Mutating a helical minibinder against a HopJ type III effector protein

The target was a HopJ type III effector protein, with this sequence: MQLKDFIKKLHESPIRITFEETIAVIEQNYIFTPTAFKNGSQYNNIGENSGSCKLFAFGLLQELSVNQMLACFGSYYFEDVLGNPEGTNHQNIRNFIKTGWNEIQFEGEALILKA

The starting design was a 94-residue minibinder: PPELERRLIRGARRIRRRIERRYLRRFRRAGGRGPERYAWALLEHMMRSLRRYARRQHRRHGLSRAELNRLYRRIYRAALRSARRFLDRLRALQ

The site was mostly helical, with a hydrophobic patch formed by target P14, I15, A71, Y77, F78 and L82. The binder's second helix laid W40, L43, E44 and M47 across it. From the third helix, Y76 and L80 reached target F78, E79 and G83, while R84, L87, D88 and R91 met target S13, I15 and R16.

All structures and binding outcomes here were computed, with no experimental confirmation. Each step mutated the working design, meaning the best binder so far.

Against the starting design, L43I lost heavily on predicted affinity. Leucine had rested on target F78 and L82, and isoleucine kept only F78. Branching next to the backbone may have fitted this helical position poorly.

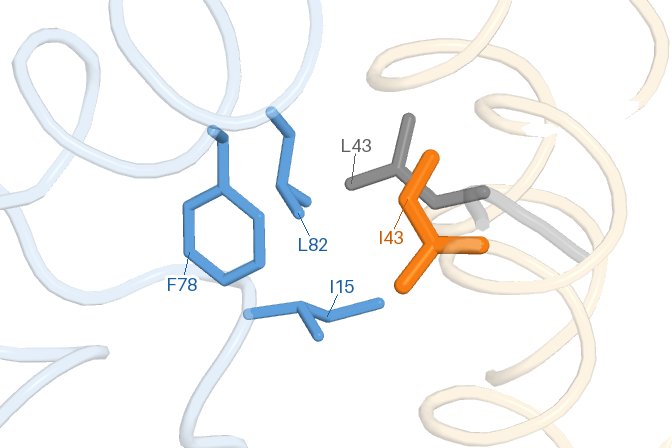
L43I beside target I15, F78 and L82, with the old side chain gray, the new one orange and target residues blue. These views use one predicted model apiece and draw its polar contacts as dashes; only those that persist from model to model count as bonds in the text.

L43G made essentially no difference to predicted complex formation and was not kept. Glycine only grazed target F78, but binder W40, E44 and M47 gained contacts with target L70, Y77 and F78, respectively, which may have compensated.

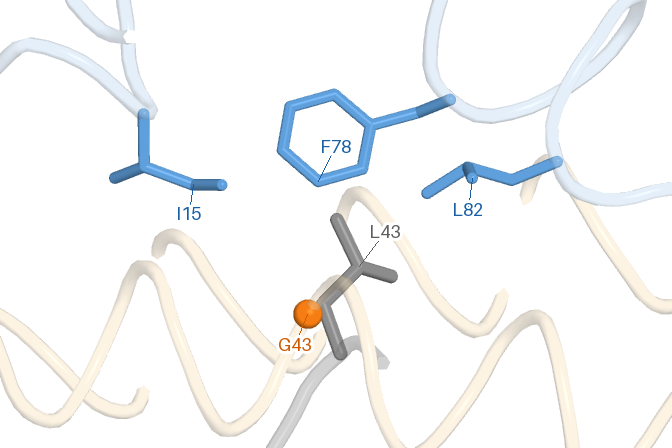
L43G with target I15, F78 and L82.

D88N/R91N was predicted to bind far worse. Binder D88 had formed a salt bridge with target R16, and R91 a hydrogen bond with target S13. With two neutral asparagines, the binder could not be placed reliably, and neither mutation could be blamed alone.

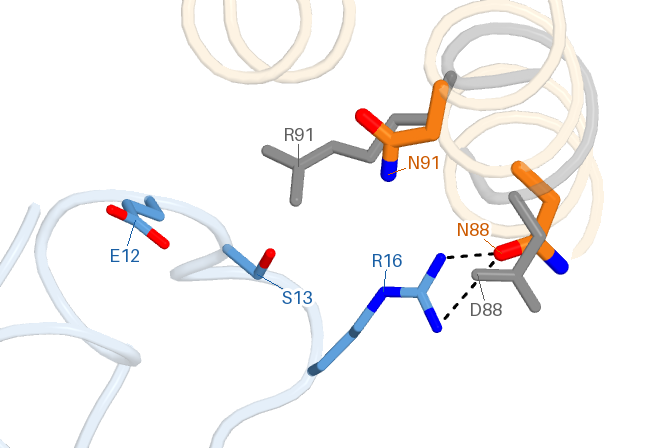
D88N/R91N near target E12, S13 and R16.

R77M fell far behind the working design on modelled affinity. Methionine packed against target E79, which arginine had only brushed, but binder L80 left that residue and Y76 lost its hydrogen bond to the backbone of target G83. Removing a positive charge near a carboxylate may also have hurt.

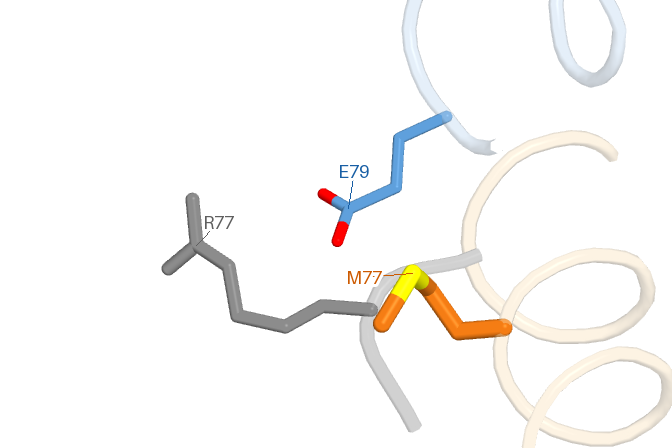
R77M next to target E79.

For M47K, the computed consequence was a large loss in binding. Lysine preserved the packing on target L82 and added a hydrogen bond to target Y77, but the pose shifted, separating binder E36 from target P14 and R51 from target P85. A charge may have been costly on this hydrophobic surface.

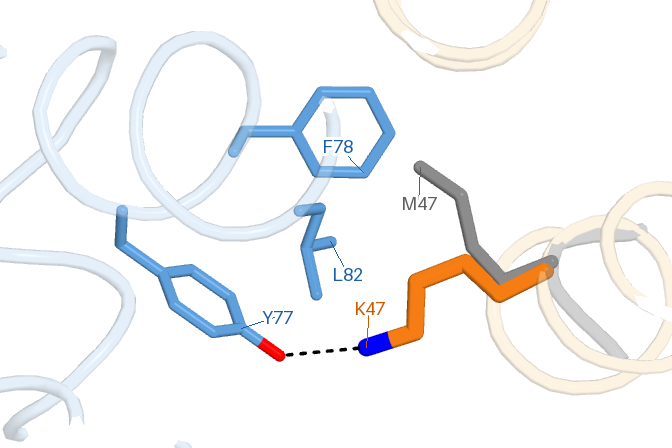
M47K with target Y77, F78 and L82, the old binder laid onto the new pose.

L43Y/R91Y was judged far worse in predicted binding. Bulky rings replaced the leucine on target F78 and L82 and the arginine bonded to target S13. Crowding was plausible, but no dependable pose emerged to show it.

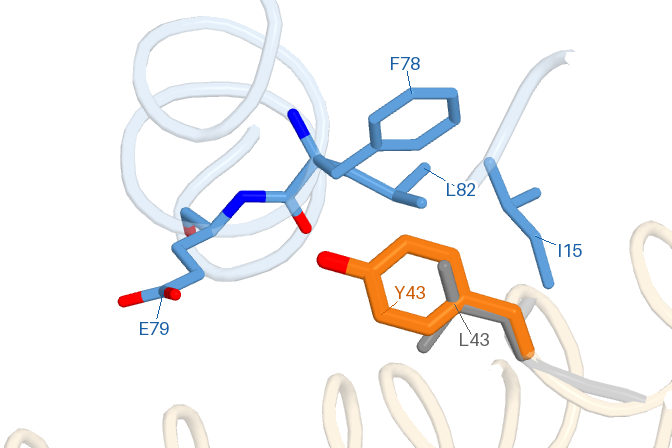
L43Y with target I15, F78, E79 and L82, the variant laid onto the earlier design's pose.

R51S/R55K won on predicted affinity and became the working design. Binder R51, on the second helix, had leaned on target P85, whereas the small serine sat against target G83 and hydrogen-bonded to its backbone. K55 just reached target E86, where R55 had lacked a steady partner. Binder E44 also gained a hydrogen bond to target Y77, while L80 left target F78 and E79. A closer fit at serine may have helped, though neither mutation was tested alone.

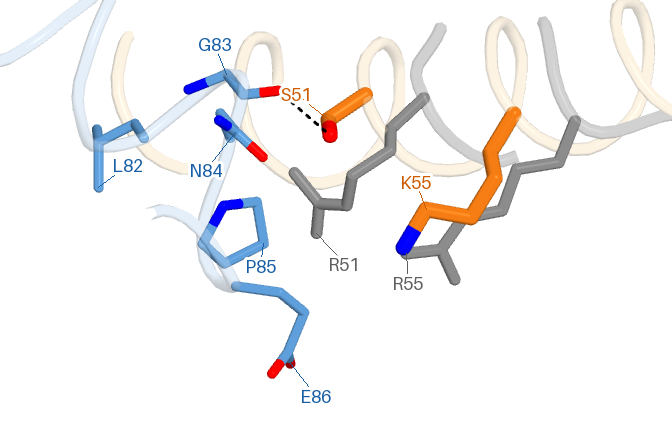
R51S/R55K along target L82, G83, N84, P85 and E86.

E44Q brought a large loss in predicted binding. Glutamine, like glutamate, hydrogen-bonded to target Y77 and touched target L82, so the local contacts did not explain the result. Nearby, binder W40 lost target L70 and M47 lost target F78.

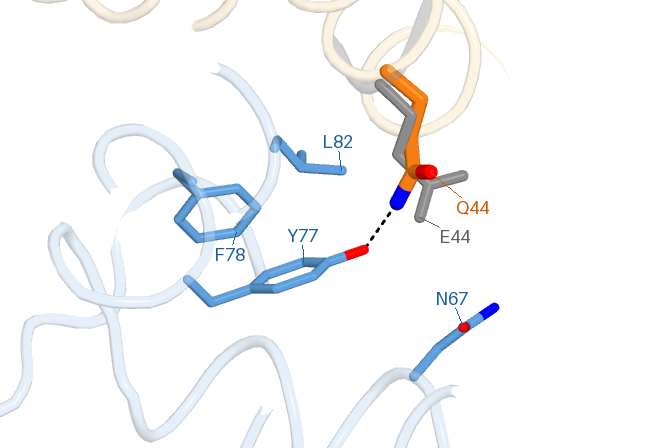
E44Q among target N67, Y77, F78 and L82.

W40M was predicted to bind better and was carried forward alongside R51S/R55K. Methionine retained tryptophan's contacts with target P14, N67, A71 and F78, gave up L70 and Y77, and added I15. Binder E44 now also packed against target Y77 and F78. The slimmer, flexible hydrophobe may have let the helix settle more snugly.

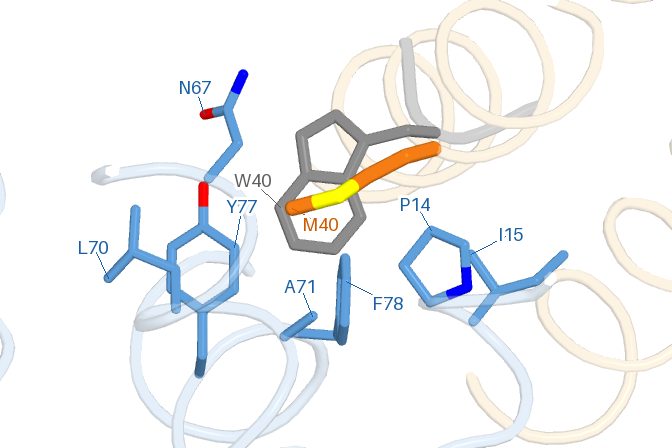
W40M amid target P14, I15, N67, L70, A71, Y77 and F78.

Against this new working design, E44M lost badly on computed affinity. Methionine held only target L82, surrendering the hydrogen bond to target Y77 and the packing on both aromatic rings. Binder M40 also lost target N67 and A71, suggesting that a polar tip at 44 helped seat the helix.

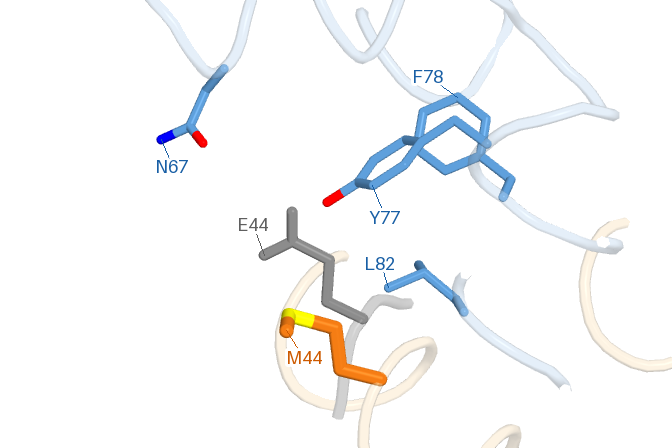
E44M with target N67, Y77, F78 and L82.

E44Q, repeated with M40 present, left predicted binding about the same and was not adopted. Glutamine kept the hydrogen bond to target Y77, added one to target N67 and lost target F78, while binder K55 formed a salt bridge with target E86. The cost of removing this charge apparently depended on the neighboring residues.

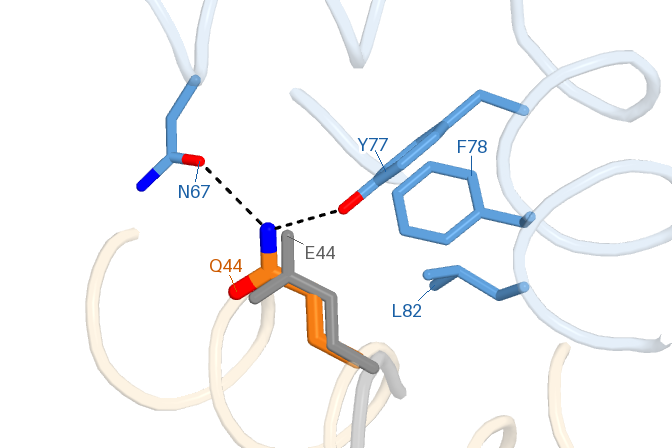
E44Q beside target N67, Y77, F78 and L82.

L43I, retried on the working design, was again predicted to bind far worse. Both side chains touched target I15 and F78, but binder M40 lost target A71, and E44 stopped packing against target Y77 and F78. Isoleucine's shape seemed to unsettle its neighbors.

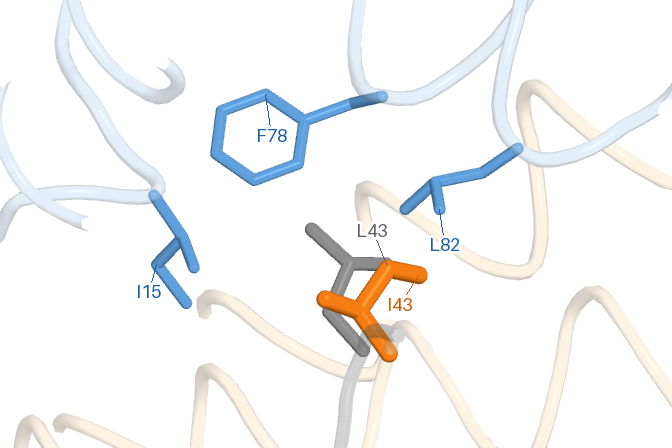
L43I against target I15, F78 and L82.

L43I/L80R lost by a wide margin on predicted affinity. Where L80 had skimmed target I15, arginine hydrogen-bonded to the backbone of target I15 and I17 and lay against F78. Position 43 kept its partners, but binder M40 and E44 suffered the same losses as with L43I alone. The added bonds provided no evident rescue.

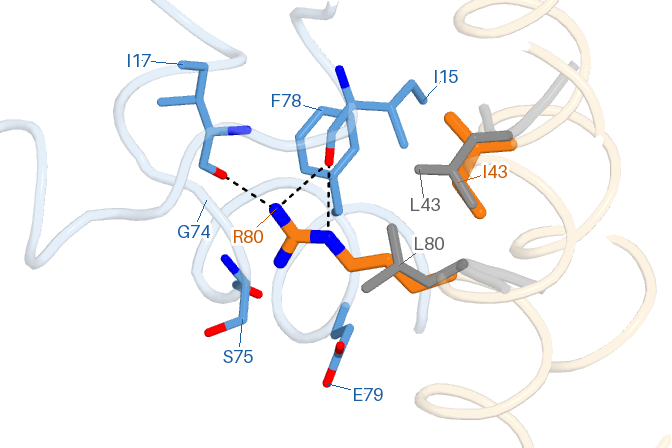
L43I/L80R with target I15, I17, G74, S75, F78 and E79.

The modelled consequence of M47G/R84A was a steep loss in binding, with no trustworthy pose. Binder M47 had covered target L82, and R84 had lain along target I15 and R16, bonding to the I15 backbone. Either truncation could have been responsible, and glycine may also have loosened the helix.

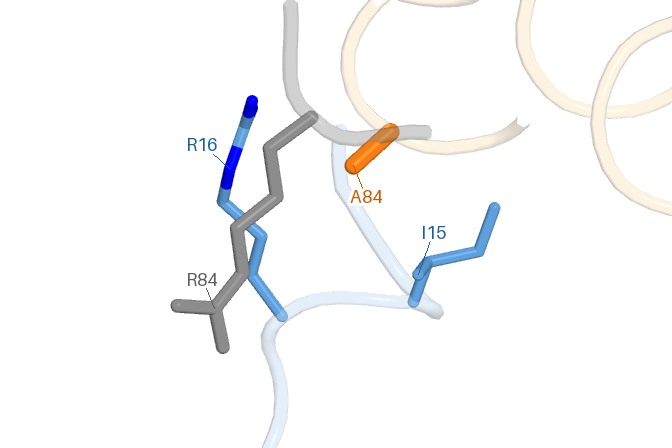
R84A near target I15 and R16.

S51M was judged far worse in computed binding. Methionine traded serine's contact with target G83 for P85, the original arginine's partner, and binder M40, L43 and E44 each lost some packing. A long side chain here may have propped the helix away from the target.

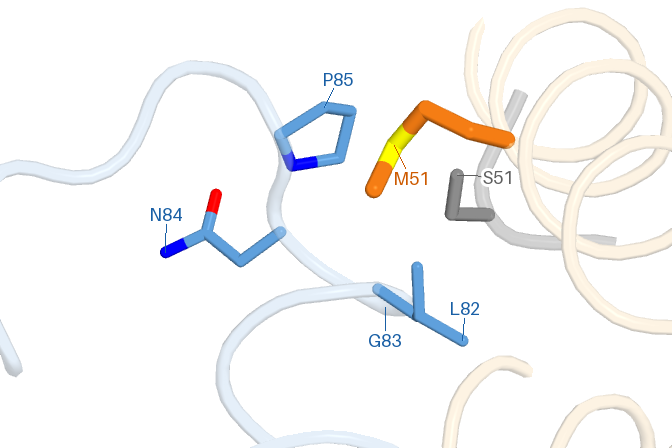
S51M beside target L82, G83, N84 and P85.

L80R/L90M roughly tied on predicted affinity and was left behind. Arginine replaced a glancing contact with target I15 by a salt bridge to target E79, while position 90 had no steady partner before or after. Binder M40 lost target I15, and Y76 lost target S75 and F78, perhaps offsetting the new bridge.

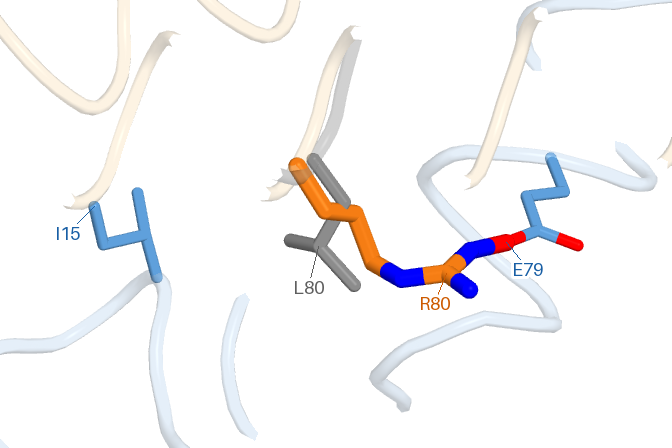
L80R with target I15 and E79.

Y76F caused a large drop in predicted binding. Tyrosine had nestled against target S75, F78 and E79, whereas phenylalanine moved to target G83, and binder M40 and E44 lost packing. New salt bridges from binder K55 and R77 did not make up for it. The hydroxyl may have helped position the ring, although it showed no hydrogen bond to the target in the working design.

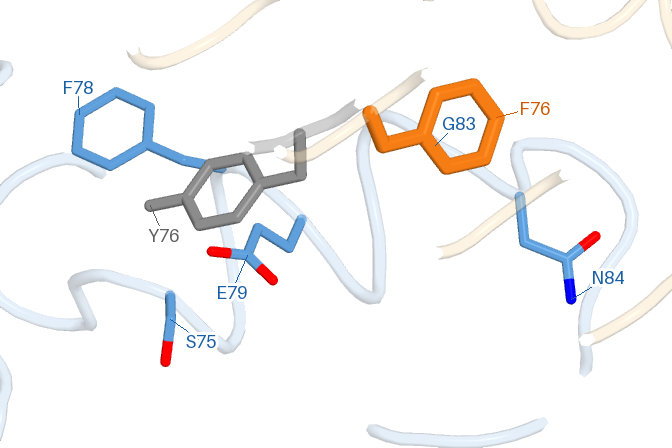
Y76F among target S75, F78, E79, G83 and N84.

The best design overall, W40M/R51S/R55K, had a confidently modelled interface and was predicted to bind far better than the start: PPELERRLIRGARRIRRRIERRYLRRFRRAGGRGPERYAMALLEHMMRSLSRYAKRQHRRHGLSRAELNRLYRRIYRAALRSARRFLDRLRALQ

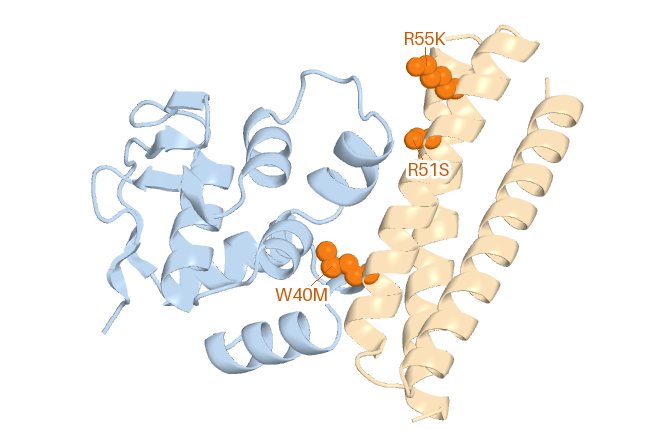
The final complex, with the target pale blue, the binder pale orange and the W40M/R51S/R55K side chains as orange spheres.

For this target, the predictions favored a second helix fitted closely to the hydrophobic patch. That meant methionine over tryptophan at binder position 40, leucine at 43 against target I15 and F78 (though glycine was tolerated in the starting design), and methionine at 47 on target L82. Position 44 called for a hydrogen-bonding partner for target Y77, with glutamate more dependable than glutamine. A small serine at 51, introduced together with K55, suited target G83.

On the third helix, the predictions favored keeping tyrosine at 76, and keeping R84, D88 and R91 facing the target stretch from E12 to R16, although those charged residues were only changed in paired mutations. They disfavored isoleucine at 43, methionine at 44, 51 or 77, lysine at 47 and phenylalanine at 76. Extra hydrogen bonds or salt bridges brought no predicted gain when the packing around binder M40 and E44 gave way.